# Designing a minibinder for a VWA-like domain-containing protein

The target is a VWA-like domain-containing protein from a Gammaproteobacteria bacterium.

Target sequence: MIVAVDTSGSISETEIEQFISEIDAIKSLLRARITLLACDAGLAPDCPWVFESWDEFRLPGNIIGGGGTRFTPVFDWADMQDSAPDLLVYFTDADGPFPQQMPQYPVLWLVKGKTAVPWGQRVQLN

Starting binder: QSLEEIKARLEERFRERMERRLDAFERSGASPREFKAFLVQFAITIRFELRDALSDDDFDDDDDDVEELEALAAPFVQQFEERLRAYLARQ

Modelled complex:
Amino acid sequence: MIVAVDTSGSISETEIEQFISEIDAIKSLLRARITLLACDAGLAPDCPWVFESWDEFRLPGNIIGGGGTRFTPVFDWADMQDSAPDLLVYFTDADGPFPQQMPQYPVLWLVKGKTAVPWGQRVQLN
Amino acid sequence: QSLEEIKARLEERFRERMERRLDAFERSGASPREFKAFLVQFAITIRFELRDALSDDDFDDDDDDVEELEALAAPFVQQFEERLRAYLARQ
Repeated sequence: MIVAVDTSGSISETEIEQFISEIDAIKSLLRARITLLACDAGLAPDCPWVFESWDEFRLPGNIIGGGGTRFTPVFDWADMQDSAPDLLVYFTDADGPFPQQMPQYPVLWLVKGKTAVPWGQRVQLN
Repeated sequence: QSLEEIKARLEERFRERMERRLDAFERSGASPREFKAFLVQFAITIRFELRDALSDDDFDDDDDDVEELEALAAPFVQQFEERLRAYLARQ
């Protein structure tokens, strides 16, 4: 599965760490290798980070963001892989341009704030 | 109210909601991939709502709130794993 985090300046490192901790807490339900992507206006240069189903899922050190918000780079990256993920989870405030076409795999948006998403499933975060 | 009474009330409320929502989704005829996505969505939602409810009570906010969150949430996640396993076996 893919986990993507919005590293734009509107989302704090503490908020990202809380999100990562929440995913780690349900990893027994996931039972999957997790590929972590970080994206502001583009993918972080050190992406991806891979966690096996038995690893602790944790935020890598020193992810540098704050360069704006685009979601398309994550989905372009996923399209280049040999197989589609069974789930993509995206933590964001949804404040940026979205890809116009929904992928053929489930996308779950974990949204900080009140902004709607154009497609996929949405979870309201506090 | 004691902390244990508050925790018992929260557990009962979320358990009733869980059973209702799981039964409805299984009747929808979803694919295994869609059911897993729903269970992940629901697990995350429950955890955030429990965290919010524990932080809004009259008790002090300390490290015990994290342990209480995990104790309340773990049974739901375990039941979701069991439901997913049963669902996949029927496919």

All structures and binding outcomes here are computer predictions, not measurements.

## Step 1: Arg47Leu

What does Arg47Leu do in the binder's second helix? It is predicted to impair binding severely. Arg47 forms a salt bridge with Glu22 on a target helix. Leucine rests against Glu22 and neighbouring Ile26 but cannot pair with the charge, and the added hydrophobic contact apparently does not compensate. Arg47 stays.

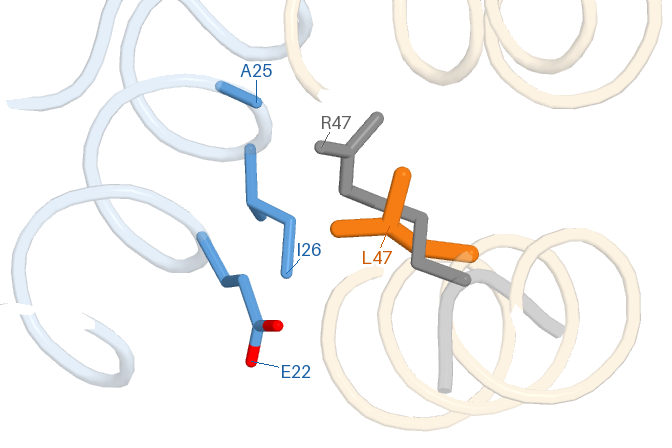
Arg47Leu beside target Glu22, Ala25 and Ile26, with the old side chain gray, the new one orange and target residues blue. Each close-up shows one of several predicted models, with close polar atoms joined by dashes; a bond that most other predictions lack is treated as absent in the text.

## Step 2: Phe48Val

How does Phe48Val fare next door? It scores about level with the parent sequence, the best design so far. Phenylalanine lies against target Glu22 and Leu125, while the smaller valine only grazes the target's C-terminal residues. The contacts do not explain why this loss is tolerated. Phe48 is kept.

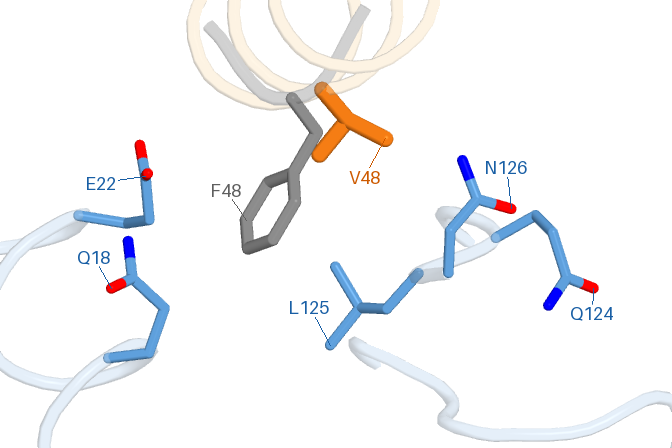
Phe48Val with target Glu22, Gln124, Leu125 and Asn126.

## Step 3: Ala43Lys

What follows from Ala43Lys, also in the second helix? The variant underperforms badly in silico and is dropped. Alanine sits against target Ile26. Lysine instead reaches Leu29 and hydrogen-bonds to its backbone. A long, charged side chain probably suits this hydrophobic stretch poorly, even with a new hydrogen bond.

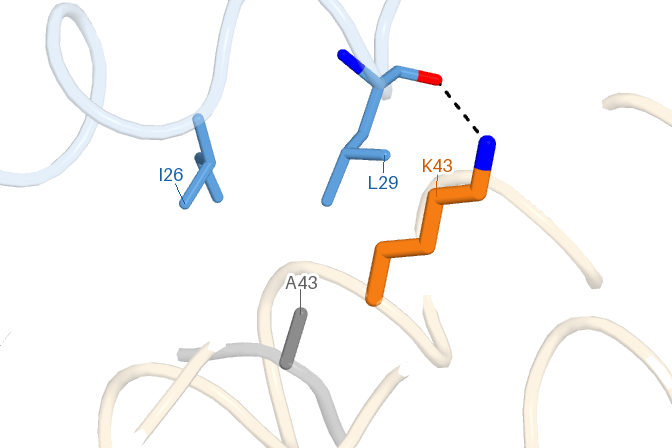
Ala43Lys with target Ile26 and Leu29.

## Step 4: Leu84Lys

Where does Leu84Lys, in the third helix, leave the design? Far below the parent sequence in silico, so leucine remains. Leu84 only brushes target Leu29, yet with lysine no reliable arrangement of the complex emerges. Leucine may help hold the binder's own helices together.

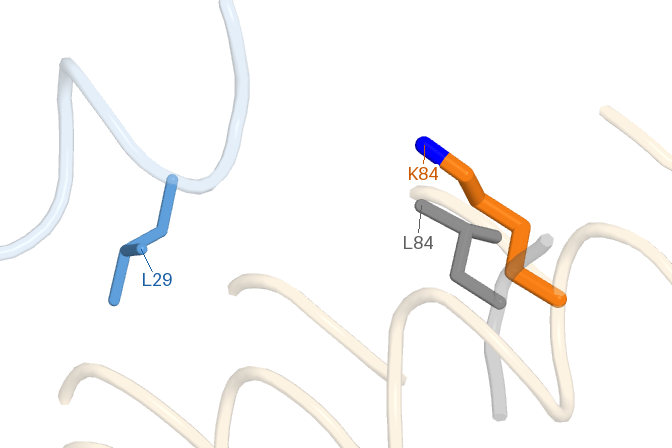
Leu84Lys near target Leu29.

## Step 5: Arg47Val

What about Arg47Val? This swap is predicted to impair binding and is discarded. Valine touches target Glu22 and Ile26 without arginine's salt bridge. The binder also shifts, and its Arg33 replaces Lys36 as the partner of target Asp86, so the cost may extend beyond position 47.

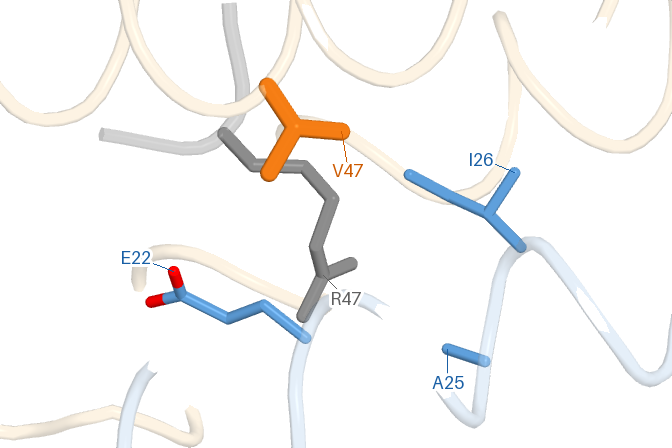
Arg47Val with target Glu22, Ala25 and Ile26.

## Step 6: Lys36Arg

How does Lys36Arg compare, early in the second helix? Predicted binding is essentially unchanged. Lysine hydrogen-bonds to the backbone of target Leu30 and pairs with Asp86 in a target loop. Arginine trades the Leu30 contacts for packing against Asp86 and Leu87 but keeps the salt bridge. Either positive side chain seems adequate, and Lys36 stays.

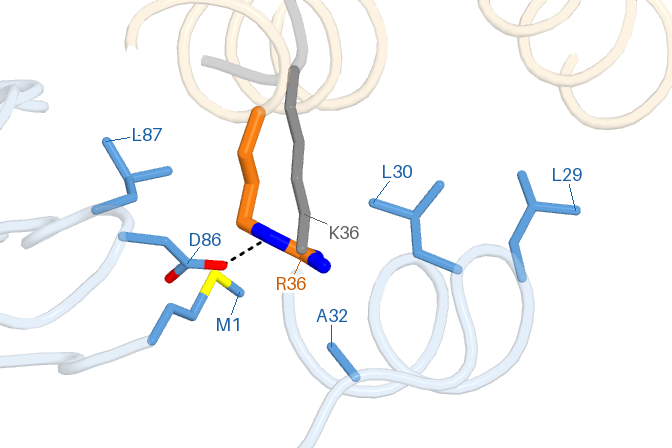
Lys36Arg with target Leu30, Asp86 and Leu87.

## Step 7: Arg47Phe

What happens with Arg47Phe? It scores on a par with the parent sequence and is not adopted. The salt bridge disappears, but the ring spreads across target Glu22, Ala25 and Ile26. The binder shifts, and its Asp52 gains a hydrogen bond to target Asn126. These gains may offset the lost charge pair, which is evidently not indispensable.

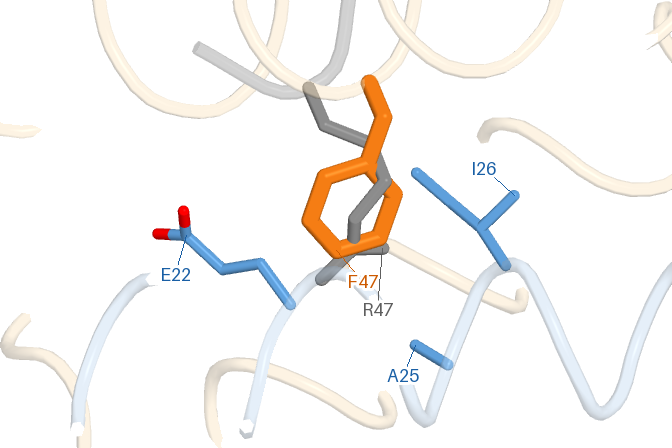
Arg47Phe with target Glu22, Ala25 and Ile26.

## Step 8: Val40Ala

What is the effect of Val40Ala, midway along the second helix? The design underperforms in silico, and valine stays. Val40 touches both Leu30 on the target helix and Leu87 on a strand, whereas alanine reaches only Leu30. Binder Lys36 also cedes its salt bridge with target Asp86 to Arg33. Either change could contribute.

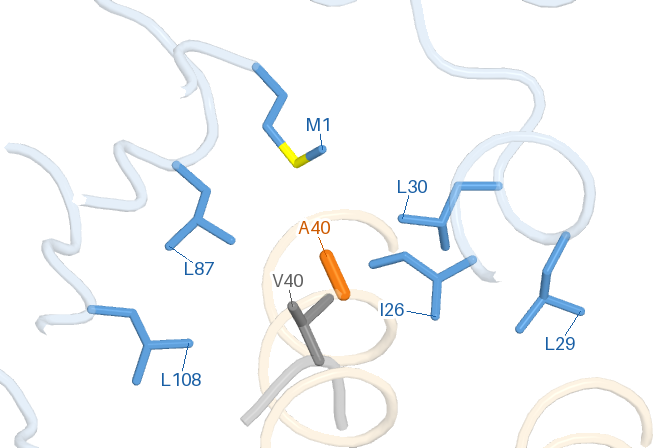
Val40Ala with target Leu30, Leu87 and their neighbours.

## Step 9: Leu84Arg

How does Leu84Arg turn out? It scores below the parent sequence and is set aside. Leucine's light touch on target Leu29 gives way to no lasting contact. Both positive replacements do poorly at this peripheral site, consistent with a role for leucine in the binder's own packing.

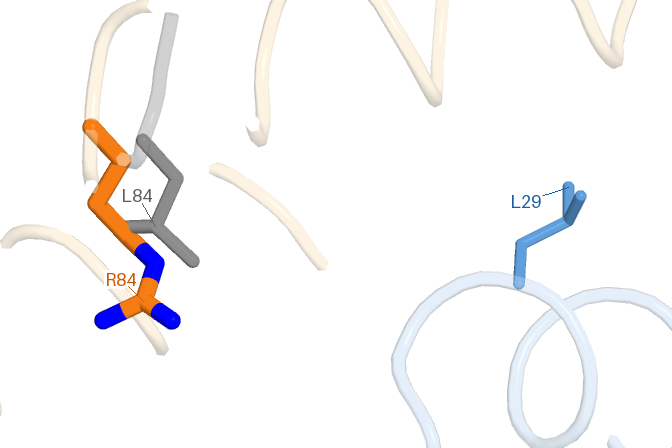
Leu84Arg near target Leu29.

## Step 10: Arg47Lys

What does Arg47Lys change? It is predicted to impair binding, so arginine remains. Despite its charge, lysine lies against target Glu22 and Ile26 without forming the salt bridge. The binder moves, and its Lys36 loses the pairing with target Asp86. Arginine's reach and shape probably matter as well as its charge.

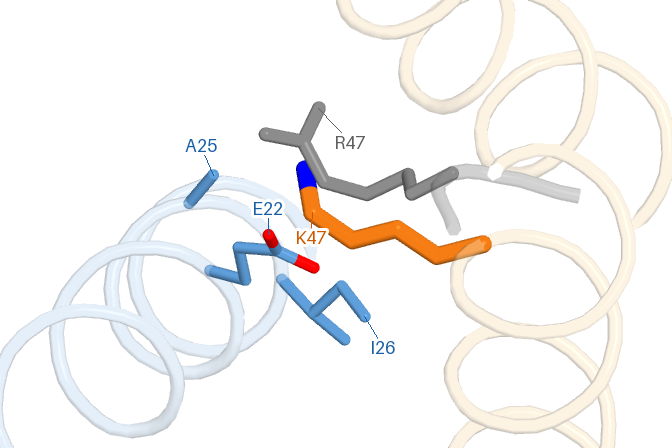
Arg47Lys with target Glu22, Ala25 and Ile26.

## Step 11: Val40Ile

And Val40Ile? It underperforms the parent sequence in silico and is dropped. Isoleucine meets the same target residues as valine, Leu30 and Leu87, so its extra carbon finds no new partner. As with alanine, the salt bridge between binder Lys36 and target Asp86 breaks, suggesting that position 40 influences the nearby contacts.

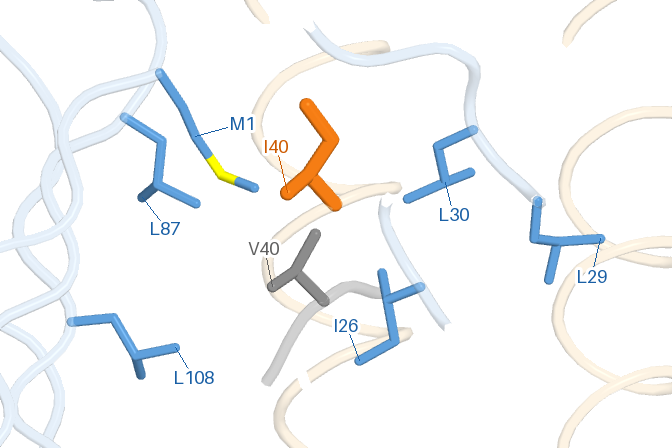
Val40Ile with target Leu30, Leu87 and their neighbours.

## Step 12: Leu69Lys

What comes of Leu69Lys in the third helix? Predicted binding hardly moves, and leucine is retained. Leu69 only skims target Glu22, and lysine makes no persistent contact. Placing a positive charge near an acidic residue does not guarantee a salt bridge.

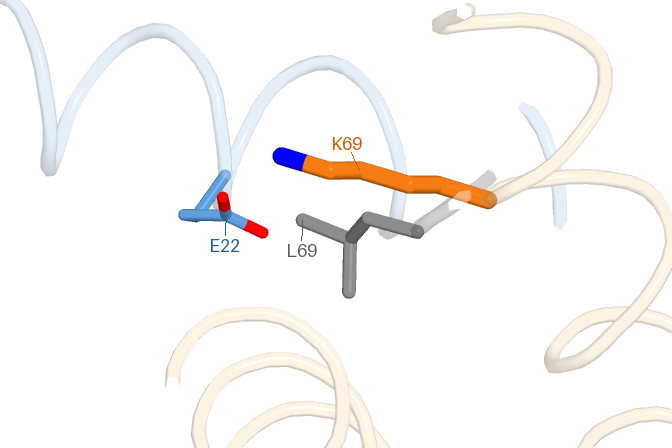
Leu69Lys near target Glu22.

## Step 13: Asp52Pro

How does the second helix respond to Asp52Pro? The variant scores far below the parent sequence and is discarded. Aspartate has no stable target contact, and proline just grazes target Gln124 and Asn126. Proline lacks the backbone hydrogen that helices use for bonding, so it may distort this one. Further along the helix, Lys36 loses its salt bridge with target Asp86, and Gln41 leaves target Leu108.

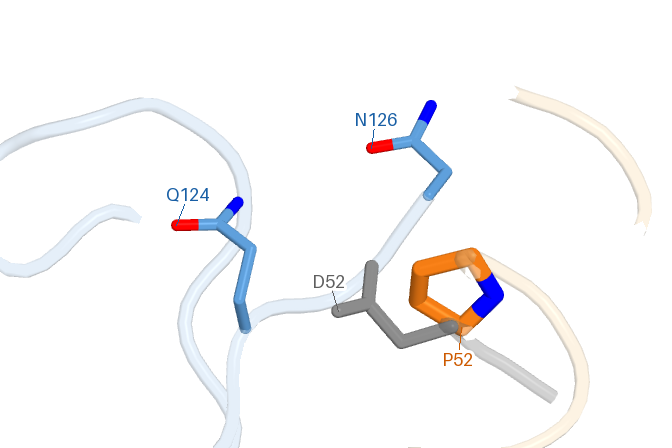
Asp52Pro near target Gln124 and Asn126, with the old binder laid onto the new pose.

## Step 14: Ala37Pro

What does Ala37Pro do earlier in that helix? It performs much like the parent sequence in silico, so alanine stays. Proline keeps alanine's contact with target Pro106 and adds Leu87. Prolines are generally easier to accommodate near the start of a helix, which may explain the tolerance.

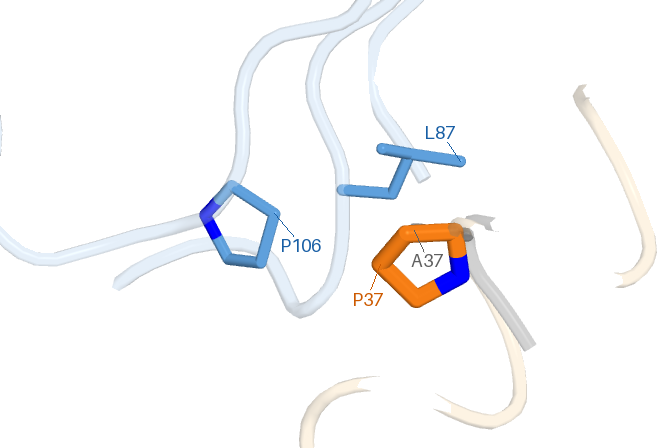
Ala37Pro with target Leu87 and Pro106.

## Step 15: Ile44Asn

What results from Ile44Asn, in the middle of the second helix? It is predicted to impair binding drastically, and isoleucine is kept. Ile44 nestles between target Ile23 and Ile26 on the helix and Leu110 on a strand. With asparagine, the binder cannot be placed with any certainty. Burying a polar amide among these hydrophobic side chains is probably costly.

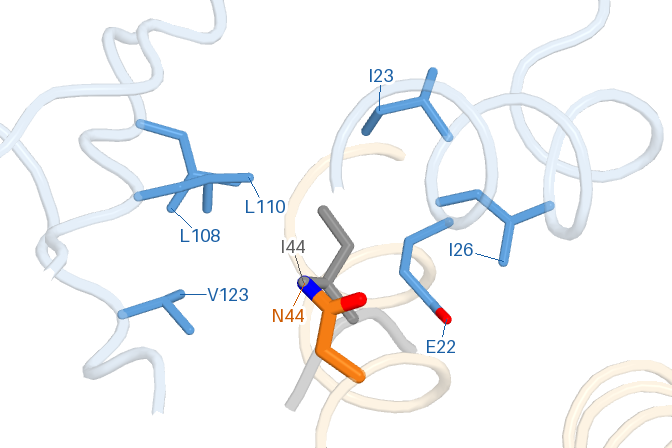
Ile44Asn laid onto the earlier design's pose, with target Ile23, Ile26 and Leu110.

## Step 16: Val40Ser

Where does Val40Ser land? Roughly even with the parent sequence in silico, and it is not carried forward. Serine makes only glancing contact with valine's target partners, Leu30 and Leu87. However, the binder keeps its Lys36 salt bridge and gains a hydrogen bond from Asp52 to target Asn126. Hydrophobic packing alone cannot explain the results at position 40.

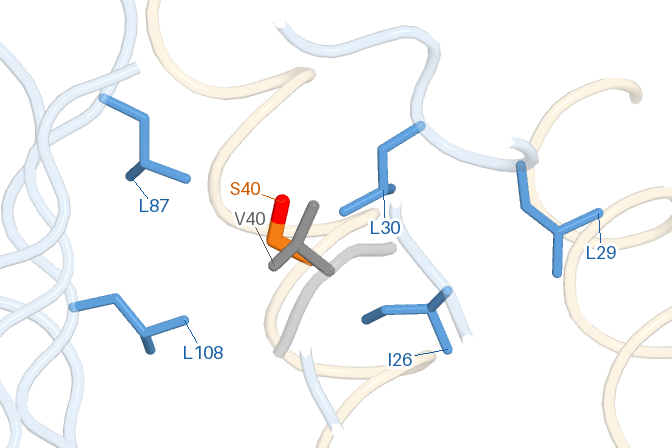
Val40Ser with target Leu30, Leu87 and Leu108.

## Step 17: Val40Gln

How does Val40Gln compare? It is predicted to improve binding and becomes the parent sequence. Glutamine gives up target Leu87 but stays against Leu30 and hydrogen-bonds to its backbone. Binder Ile44 moves from target Ile26 to Leu30, Thr45 meets target Val123, and Phe48 reaches target Phe19, while Gln41 and Ala43 lose some packing. The benefit may come from the hydrogen bond, this reseating of the helix, or both.

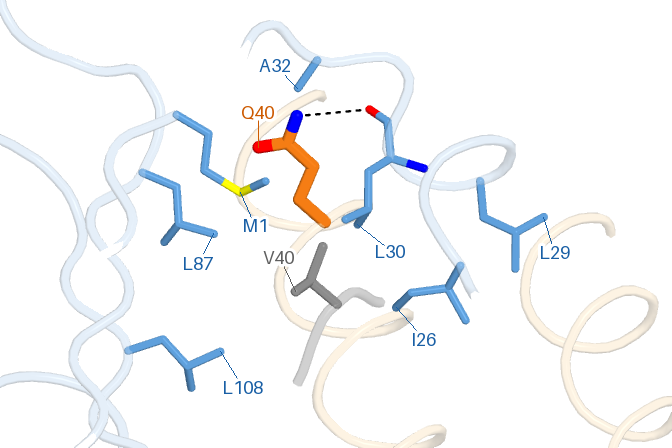
Val40Gln with target Leu30, Leu87 and their neighbours.

## Step 18: Arg47His

With Gln40 in place, what does Arg47His do? It underperforms heavily in silico, so Arg47 stays. Histidine still touches target Ile26 but replaces the Glu22 salt bridge with a hydrogen bond. Binder Gln40 also loses its bond to target Leu30. This shorter, mostly neutral side chain seems to offer neither arginine's charge pairing nor phenylalanine's broad coverage.

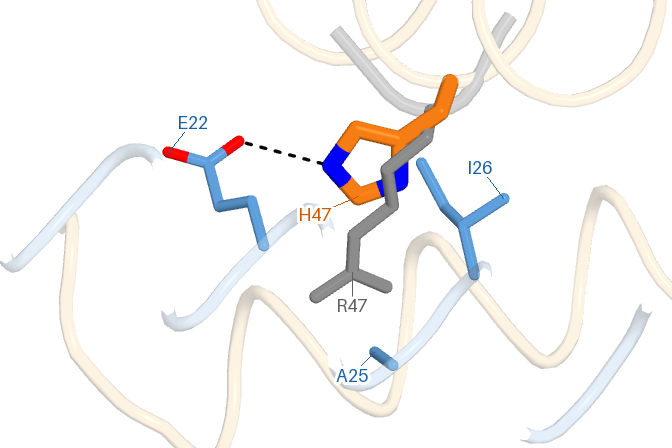
Arg47His with target Glu22, Ala25 and Ile26.

## Step 19: Ala37Gly

What happens with Ala37Gly? It outperforms the parent sequence in silico and is kept. Alanine's contact with target Pro106 disappears, and glycine only brushes Asp86 and Leu87. Yet binder Lys36 now lies against target Asp86, Gln40 against Met1, and Gln41 against Leu108. Removing the methyl group may let the helix settle more snugly. Gln40's backbone hydrogen bond is lost, so the predicted gain does not depend on it.

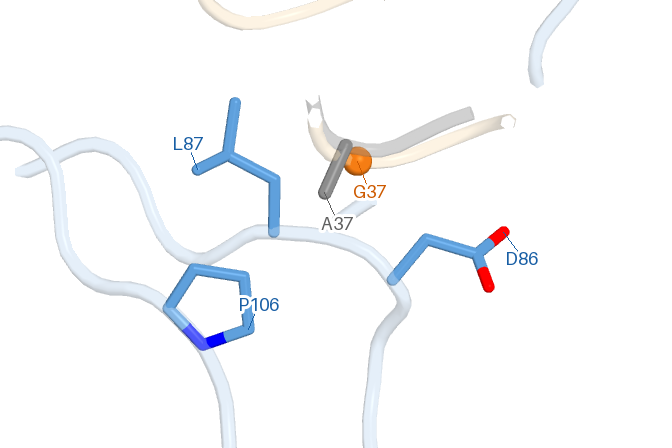
Ala37Gly with target Asp86, Leu87 and Pro106.

## The resulting design

The best design carries Val40Gln and Ala37Gly. It scores far above the starting binder, and its interface is predicted with confidence.

Final binder: QSLEEIKARLEERFRERMERRLDAFERSGASPREFKGFLQQFAITIRFELRDALSDDDFDDDDDDVEELEALAAPFVQQFEERLRAYLARQ

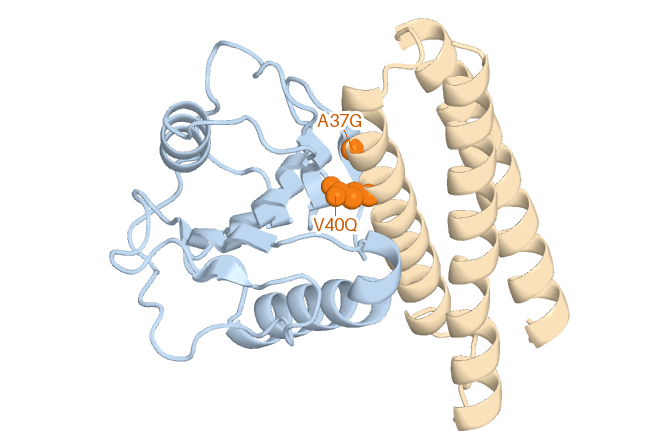
The whole final complex, with the target pale blue, the binder pale orange and the changed positions as orange spheres.

## What the predictions favor against this target

The predictions favor a binder helix lying between the target's helix and strands, anchored by a hydrophobic side chain at position 44. There, isoleucine contacts target Met1, Ile23, Leu30, Leu108 and Leu110. Binder Phe48 extends the patch to target Phe19 and Leu125, although valine was tolerated in the starting design. Binder Gln41 and Thr45 cover the strands, and Ala74 and Val77 meet target Leu29, though none of these was varied.

At the polar edge, binder Arg47 and Arg51 pair with target Glu22, and binder Glu81 with target Arg31. Position 47 favors arginine, with only phenylalanine matching it among the replacements tried. Position 36 accepts lysine or arginine beside target Asp86. Glutamine does best at position 40 and, alongside it, glycine at 37.

The predictions argue against asparagine at 44, lysine in place of the small Ala43, positive charge in place of Leu84, and proline at 52. They also disfavor alanine or isoleucine at 40, and leucine, valine, lysine or histidine at 47.